User: The target is the high-affinity zinc uptake system protein ZnuA, from Gammaproteobacteria.

Target sequence: MAEQSDKIKAQLAPFKEKGFFVFHDAYGYFNDAYGLKQMGYFTINPLVAPGAKTLAHIKEEIAEHRVNCLFAEPQFTPKVIESLAKGTAVNVGRLDPIGDGVELGANSYANFLQATADSYAQCLSK

Starting binder sequence: HNLTFEEIKIIRYFENEIRRAEQAIIEITKMIKKVKKAKKKTKSKKLKAELNEREDILKQNLQYSKYQRFIHERQLELFLASL

In silico complex, binder last:
């Protein structure tokens, strides 16, 4: 746990000033522990498009060059996320809040944390 | 095995998120019941159409809240399996 945490901190250190939005707010503990700059989230309901105020805010942050990534989830890439990223330098990434590929066992949380870190790094490094 | 302070914080975080979702499920279910009652009492086609739209939105929010509960129950399960 502690040794892995130090490795994740080192892996994510280059990205601590990079801004991003997640699809819904399921990553707060991770982001606080590893110093990531989550700027907000798209929606509380993945079946309903984000409200106009939320989209305007995200669009403004993108226009100000404060957003490096917009994170969808593995089975859902809402058209609104693709539309916001189109024609910008913003990358679209994916975060899996349930660790669908992670087996239960003594290493399950460590593997979930590492998969989450890898997903963040994959988008934020672009 | 005694839980460390950090392990307790992680468990408490997930338990709080689950509790929030469960509270939302309860409140949204109550709202759906009220909308269904209002639909039965109205004669106005316009008001009934508005109530149908509200009910659809509430049902979507209910599914989202159930998904939030599932997500955080899963993350807690992953953590507890590692203890």
């Amino acid at each position: 746990m502690a040794e892995q945490s130090d490795k994740i901190k080192a892996q994510l250190a280059p990205f601590k000033e990079k801004g991003f939005f997640v699809f819904h707010d399921a990553y707060g503990y991770f982001n606080d522990a590893y110093g990531l700059k989550q700027m907000g989230y798209f929606t509380i309901n993945p079946l309903v498009a984000p409200g106009a105020k939320t989209l305007a805010h995200i669009k403004e942050e993108i226009a100000e060059h404060r957003v490096n990534c917009l994170f969808a989830e593995p089975q859902f890439t809402p058209k609104v996320i693709e539309s916001l990223a189109k024609g910008t330098a913003v990358n679209v990434g994916r975060l899996d809040p349930i660790g669908d590929g992670v087996e239960l066992g003594a290493n399950s949380y460590a593997n979930f944390l590492q998969a989450t870190a890898d997903s963040y790094a994959q988008c934020l490094s672009k | 095995h005694n839980l460390t302070f950090e392990e307790i914080k992680i468990i408490r975080y997930f338990e709080n998120e689950i509790r929030r979702a469960e509270q939302a499920i309860i409140e949204i279910t109550k709202m759906i019941k009220k909308v269904k009652k209002a639909k039965k009492k109205t004669k106005s086609k316009k008001l009934k159409a508005e109530l149908n739209e509200r009910e659809d939105i509430l049902k979507q929010n209910l599914q989202y809240s159930k998904y939030q509960r599932f997500i955080h129950e899963r993350q807690l399960e992953l953590f507890l399996a590692s203890l």

Reply: All structures and changes in binding here are predictions, not measurements.

User: Would mutating the binder's histidine 72 to valine give a variant preferred over this starting parent?

Reply: No, neither is predicted to bind better. Position 72 lies on the binder's second helix, and neither histidine nor valine keeps a steady contact with the target from there. The binder's Leu78 gains a backbone-to-backbone hydrogen bond with target Tyr109, to no evident benefit, so His72 stays.

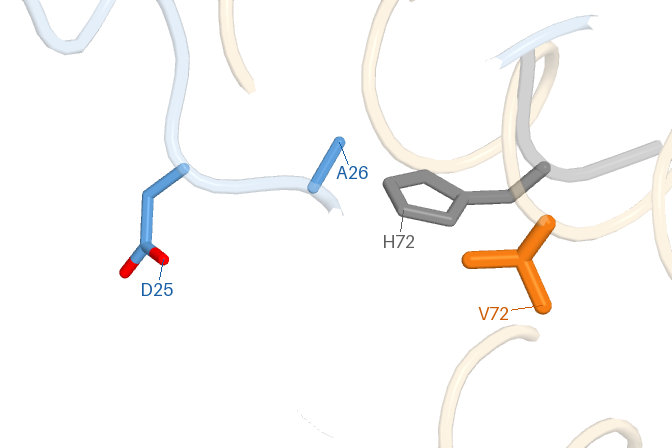
Histidine 72 to valine, with the old side chain in gray, the new one in orange, and target Asp25 and Ala26 in blue. Throughout, dashed lines are the polar contacts of just the one model drawn; the text follows the consensus of the predictions, so the two can differ.

User: What would you expect phenylalanine 70 to tyrosine to do to binding strength?

Reply: Probably nothing, according to the prediction. Both rings rest against target Ile98 from the second helix. The added hydroxyl finds no new partner, and the parent keeps Phe70.

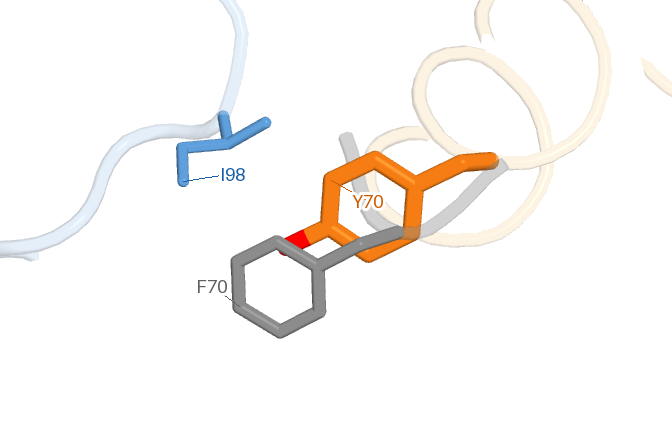
Phenylalanine 70 to tyrosine, with target Ile98.

User: If serine 82 were changed to alanine, would the binder lose grip?

Reply: No, its predicted grip stays about the same. Ser82, near the end of the second helix, hydrogen-bonds to the backbone of target Gly105, Ala106, Ser108 and Tyr109. Alanine lacks the hydroxyl, but bonds to Gly105 through its own backbone and sits against Ala106. The hydroxyl therefore seems dispensable, though the parent retains it.

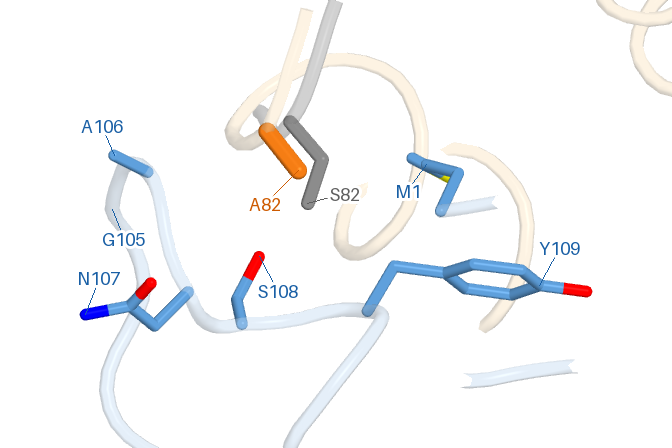
Serine 82 to alanine, with target residues including Gly105, Ala106, Ser108 and Tyr109.

User: Would leucine 78 to phenylalanine engage the target better than the parent?

Reply: No, the two are predicted to bind about equally. Leu78, on the second helix, nestles against target Val102, Ser108 and Phe112. The larger ring also reaches Leu104 and Tyr109, and a backbone hydrogen bond forms to Ser108, but the binder's Arg74 loses its bond to target Gly99. The gains and the loss may cancel, and Leu78 stays.

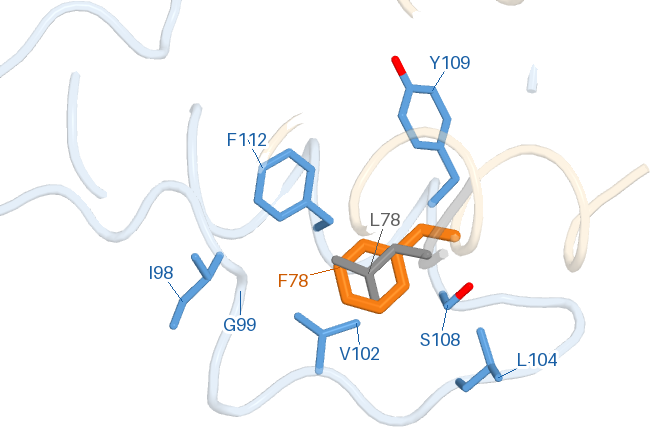
Leucine 78 to phenylalanine, with target residues including Val102, Leu104, Tyr109 and Phe112.

User: How would isoleucine 10 to phenylalanine, together with leucine 78 to valine, affect binding?

Reply: They are expected to weaken it. In the parent, Ile10 on the first helix touches target Tyr29, while Leu78 meets the largely nonpolar patch around target Val102 and Phe112. The variant cannot be placed reliably on the target, so its contacts are unknown. A ring might crowd position 10, or valine might be too short at 78, but neither mutation can be singled out. Both are dropped.

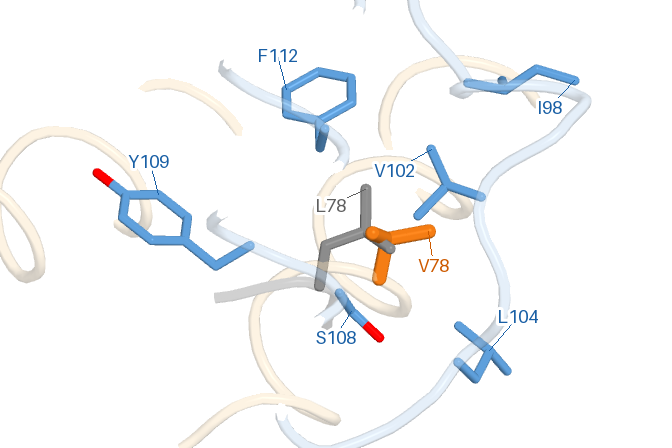
Leucine 78 to valine, with target residues including Val102, Ser108 and Phe112.

User: Would isoleucine 10 to valine loosen the binder's hold?

Reply: No, the modelled hold is about the same. Valine is one carbon smaller yet still reaches target Tyr29, which suggests that a shorter aliphatic side chain suffices for this contact. The parent is unchanged.

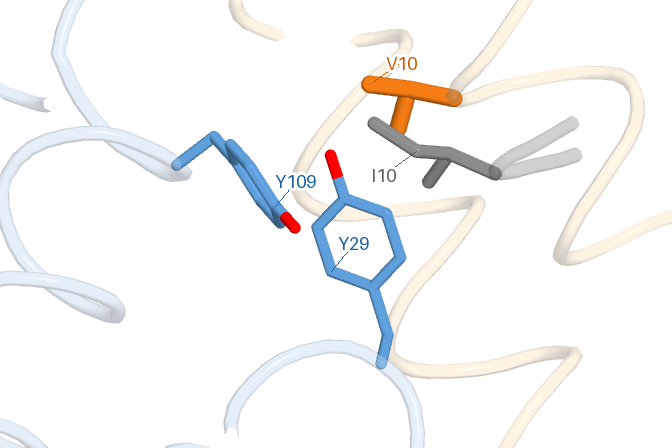
Isoleucine 10 to valine, with target Tyr29 and Tyr109.

User: Would a variant with phenylalanine 70 to asparagine and arginine 74 to lysine be preferred?

Reply: No, the parent is predicted to bind better and is kept. Its Phe70 and Arg74, a turn apart on the second helix, both lean on target Ile98, and Arg74 hydrogen-bonds to the backbone of Ile98, Gly99 and Val102. The variant has no dependable bound structure. Asparagine offers less nonpolar surface, and lysine cannot reproduce arginine's broad spread of hydrogen-bond donors, so either or both could be responsible.

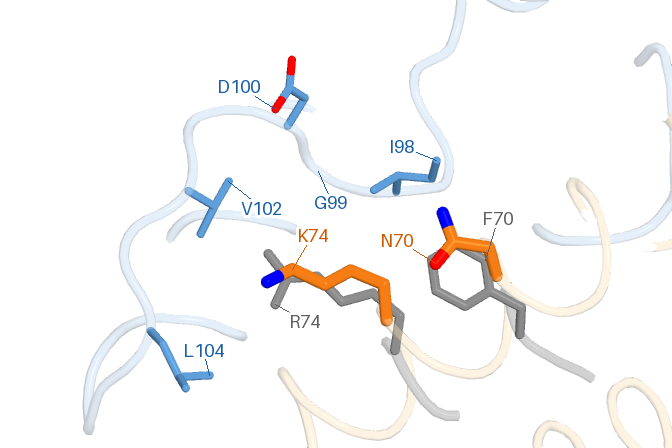
Phenylalanine 70 to asparagine and arginine 74 to lysine, with target residues including Ile98, Gly99 and Val102.

User: What do you expect from tyrosine 13 to phenylalanine plus arginine 74 to phenylalanine?

Reply: Weaker binding is predicted. Tyr13, on the first helix, lies against target Tyr29 in the parent, but how the variant sits is uncertain. A phenyl ring at 74 cannot supply arginine's hydrogen bonds to the target loop. That is a plausible cause, although losing the Tyr13 hydroxyl may also matter. Neither mutation is kept.

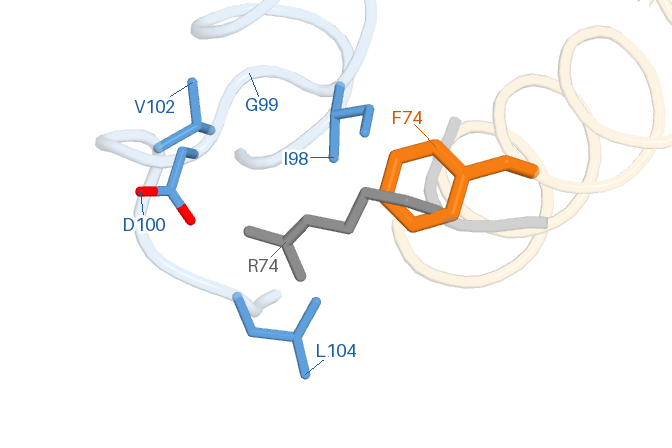
Arginine 74 to phenylalanine, with target residues including Ile98, Gly99 and Val102.

User: Would glutamine 63 to tyrosine cost the binder any grip?

Reply: No, its grip is predicted to tighten. Gln63, on the second helix, only grazes target Leu47, whereas tyrosine settles against the target's loop residue Asn45. The broad, rigid ring probably gives that loop a better surface to rest on than flexible glutamine does. This variant becomes the parent.

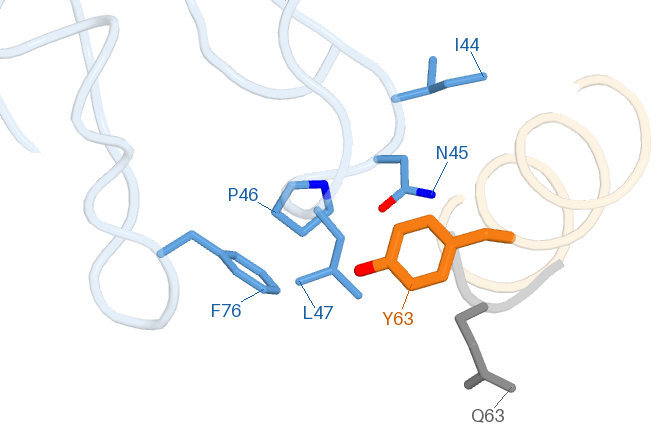
Glutamine 63 to tyrosine, with target residues including Ile44, Asn45, Pro46 and Leu47.

User: Would histidine 72 to phenylalanine be favored over this new parent?

Reply: Yes, it is predicted to bind better. His72 has no lasting target contact, but phenylalanine meets target Ala26, and the binder's Asn61 picks up a contact with target Ile44. Since valine makes no difference here in the earlier parent, nonpolar character alone seems insufficient, and the ring's reach probably matters too. Phe72 is carried forward with Tyr63.

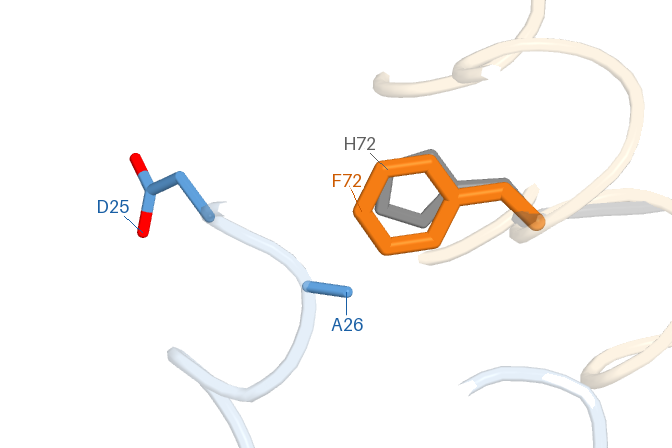
Histidine 72 to phenylalanine, with target Asp25 and Ala26.

User: What, if anything, would tyrosine 67 to valine do to binding?

Reply: Probably nothing, as the computed binding is about level. Both side chains touch target His24 from the second helix, so this contact does not appear to need a large aromatic ring. The mutation is not adopted.

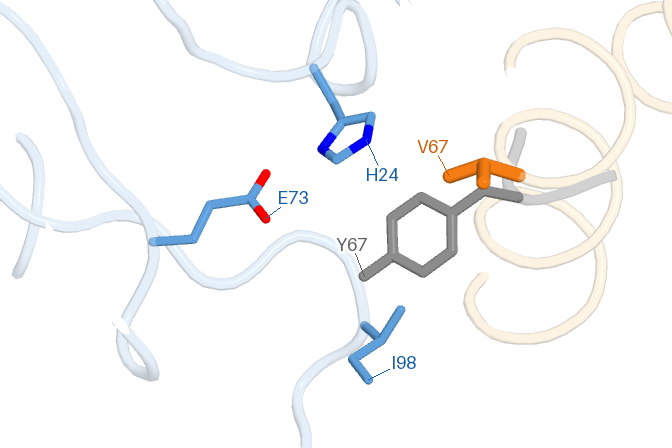
Tyrosine 67 to valine, with target His24, Glu73 and Ile98.

User: If glutamine 75 were mutated to serine, would the grip slacken?

Reply: Yes, it is predicted to loosen greatly. Gln75, on the second helix, hydrogen-bonds to the backbone of target Ala26 and Pro97 and lies against Phe112, tying two target loops together. Serine is probably too short to bridge them, though the variant yields no trustworthy pose to confirm this. Gln75 stays.

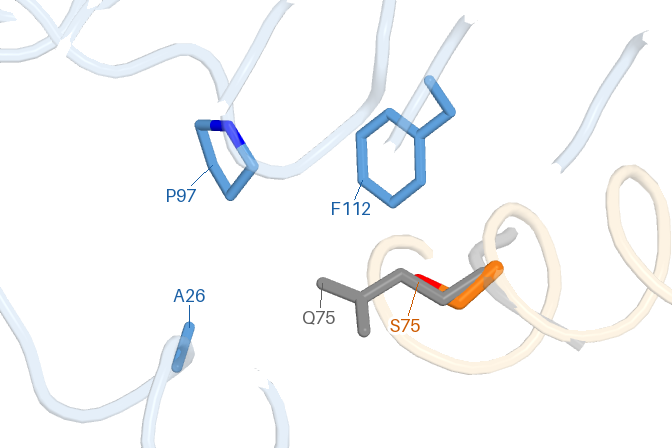
Glutamine 75 to serine, with target Ala26, Pro97 and Phe112.

User: Would tyrosine 64 to phenylalanine be preferred for engaging the target?

Reply: No, neither has a predicted advantage. In this parent, Tyr64 on the second helix just brushes target Thr43, and phenylalanine makes similarly faint contact with target His24. The binder's Asn61 loses touch with target Ile44 at no apparent cost. Tyr64 is retained.

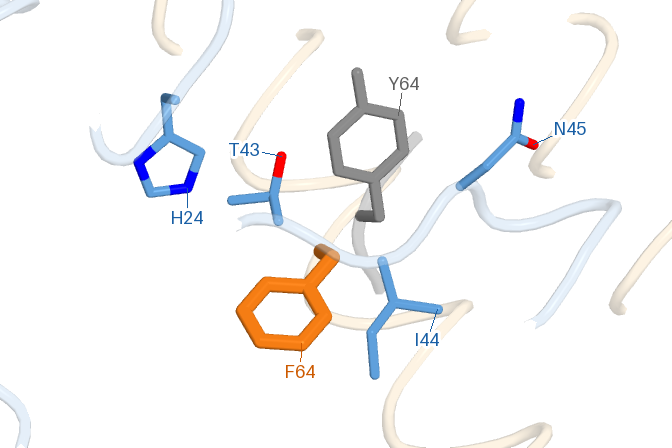
Tyrosine 64 to phenylalanine, with target His24, Thr43, Ile44 and Asn45.

User: How would binding respond to isoleucine 10 to leucine combined with tyrosine 67 to serine?

Reply: It is expected to strengthen. Leu10 keeps the contact with target Tyr29 and adds Tyr109, while Ser67 still touches target His24. The binder's Tyr64 now hydrogen-bonds to the backbone of target Asp25 and rests on Tyr41, and its Asn61 shifts from target Ile44 to Asn45. Leucine's shape may suit the two target tyrosines, and the small serine may let its helix settle differently, but their contributions cannot be separated. Both join the parent.

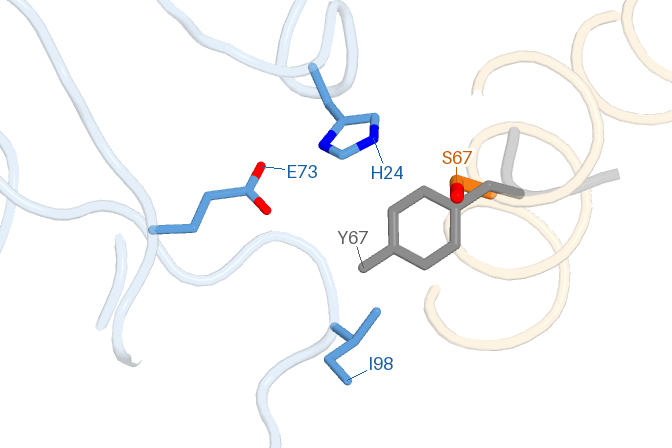
Tyrosine 67 to serine, with target His24, Glu73 and Ile98.

User: Would glutamate 77 to glutamine weaken the hold on the target?

Reply: No, the computed hold is essentially unchanged. Either side chain lies against target Leu104 from the second helix, suggesting that the negative charge matters little. The binder's Asn61 loses its contact with target Asn45, and the parent keeps Glu77.

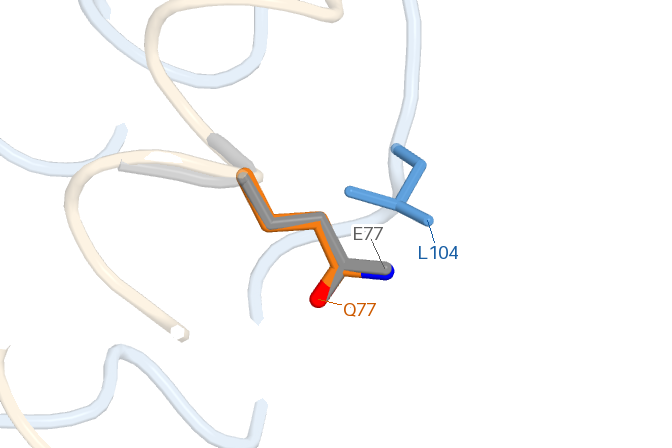
Glutamate 77 to glutamine, with target Leu104.

User: Would asparagine 61 to glutamate be preferred over the parent?

Reply: No, they are predicted to bind about equally. Asn61, on the second helix, touches target Asn45, whereas glutamate has no consistent partner on the target. That contact seems to contribute little, and the parent stays as it is.

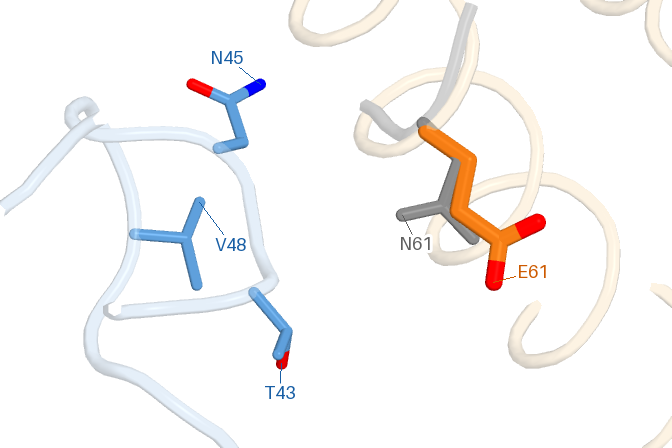
Asparagine 61 to glutamate, with target Thr43, Asn45 and Val48.

User: Which design is best overall?

Reply: It is the one combining isoleucine 10 to leucine, glutamine 63 to tyrosine, tyrosine 67 to serine and histidine 72 to phenylalanine. It is predicted to bind far better than the starting binder, and its interface is modelled with confidence.

Final binder sequence: HNLTFEEIKLIRYFENEIRRAEQAIIEITKMIKKVKKAKKKTKSKKLKAELNEREDILKQNLYYSKSQRFIFERQLELFLASL

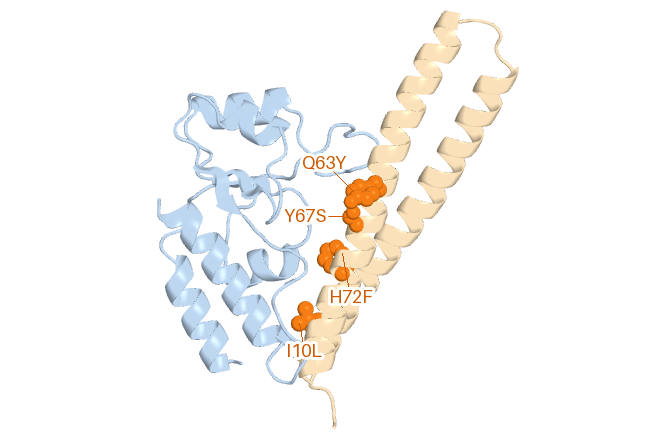
The whole final complex, with the target in pale blue, the binder in pale orange and the side chains that differ from the start as orange spheres.

User: What does this target want from a binder?

Reply: The predictions favor a helix whose long polar side chains hydrogen-bond to the backbone of the target's loops. The clearest case is the binder's Gln75, linking target Ala26 and Pro97. Arg74 does similar work at target Ile98, Gly99 and Val102, although its replacements come only in paired mutations.

Around those bonds, they favor nonpolar packing: Phe70 and Ile71 on target Ile98, Phe72 on target Ala26, and leucine or phenylalanine at 78 on target Val102 and Phe112. The binder's Leu10, Tyr13, Phe14 and Phe79 between them cover target Tyr29 and Tyr109. Tyrosine is favored over glutamine at 63, though its contact with target Asn45 is not evident in the final complex. Serine at 67 is favored in combination with Leu10, in an arrangement where Tyr64 and Gln68 bond to the backbone of target Asp25.

Predicted binding tolerates the changes made at binder positions 61, 64, 77 and 82. Above all, the predictions argue against shortening Gln75 to serine. They also disfavor lysine at 74 with asparagine at 70, phenylalanine at both 13 and 74, and phenylalanine at 10 with valine at 78.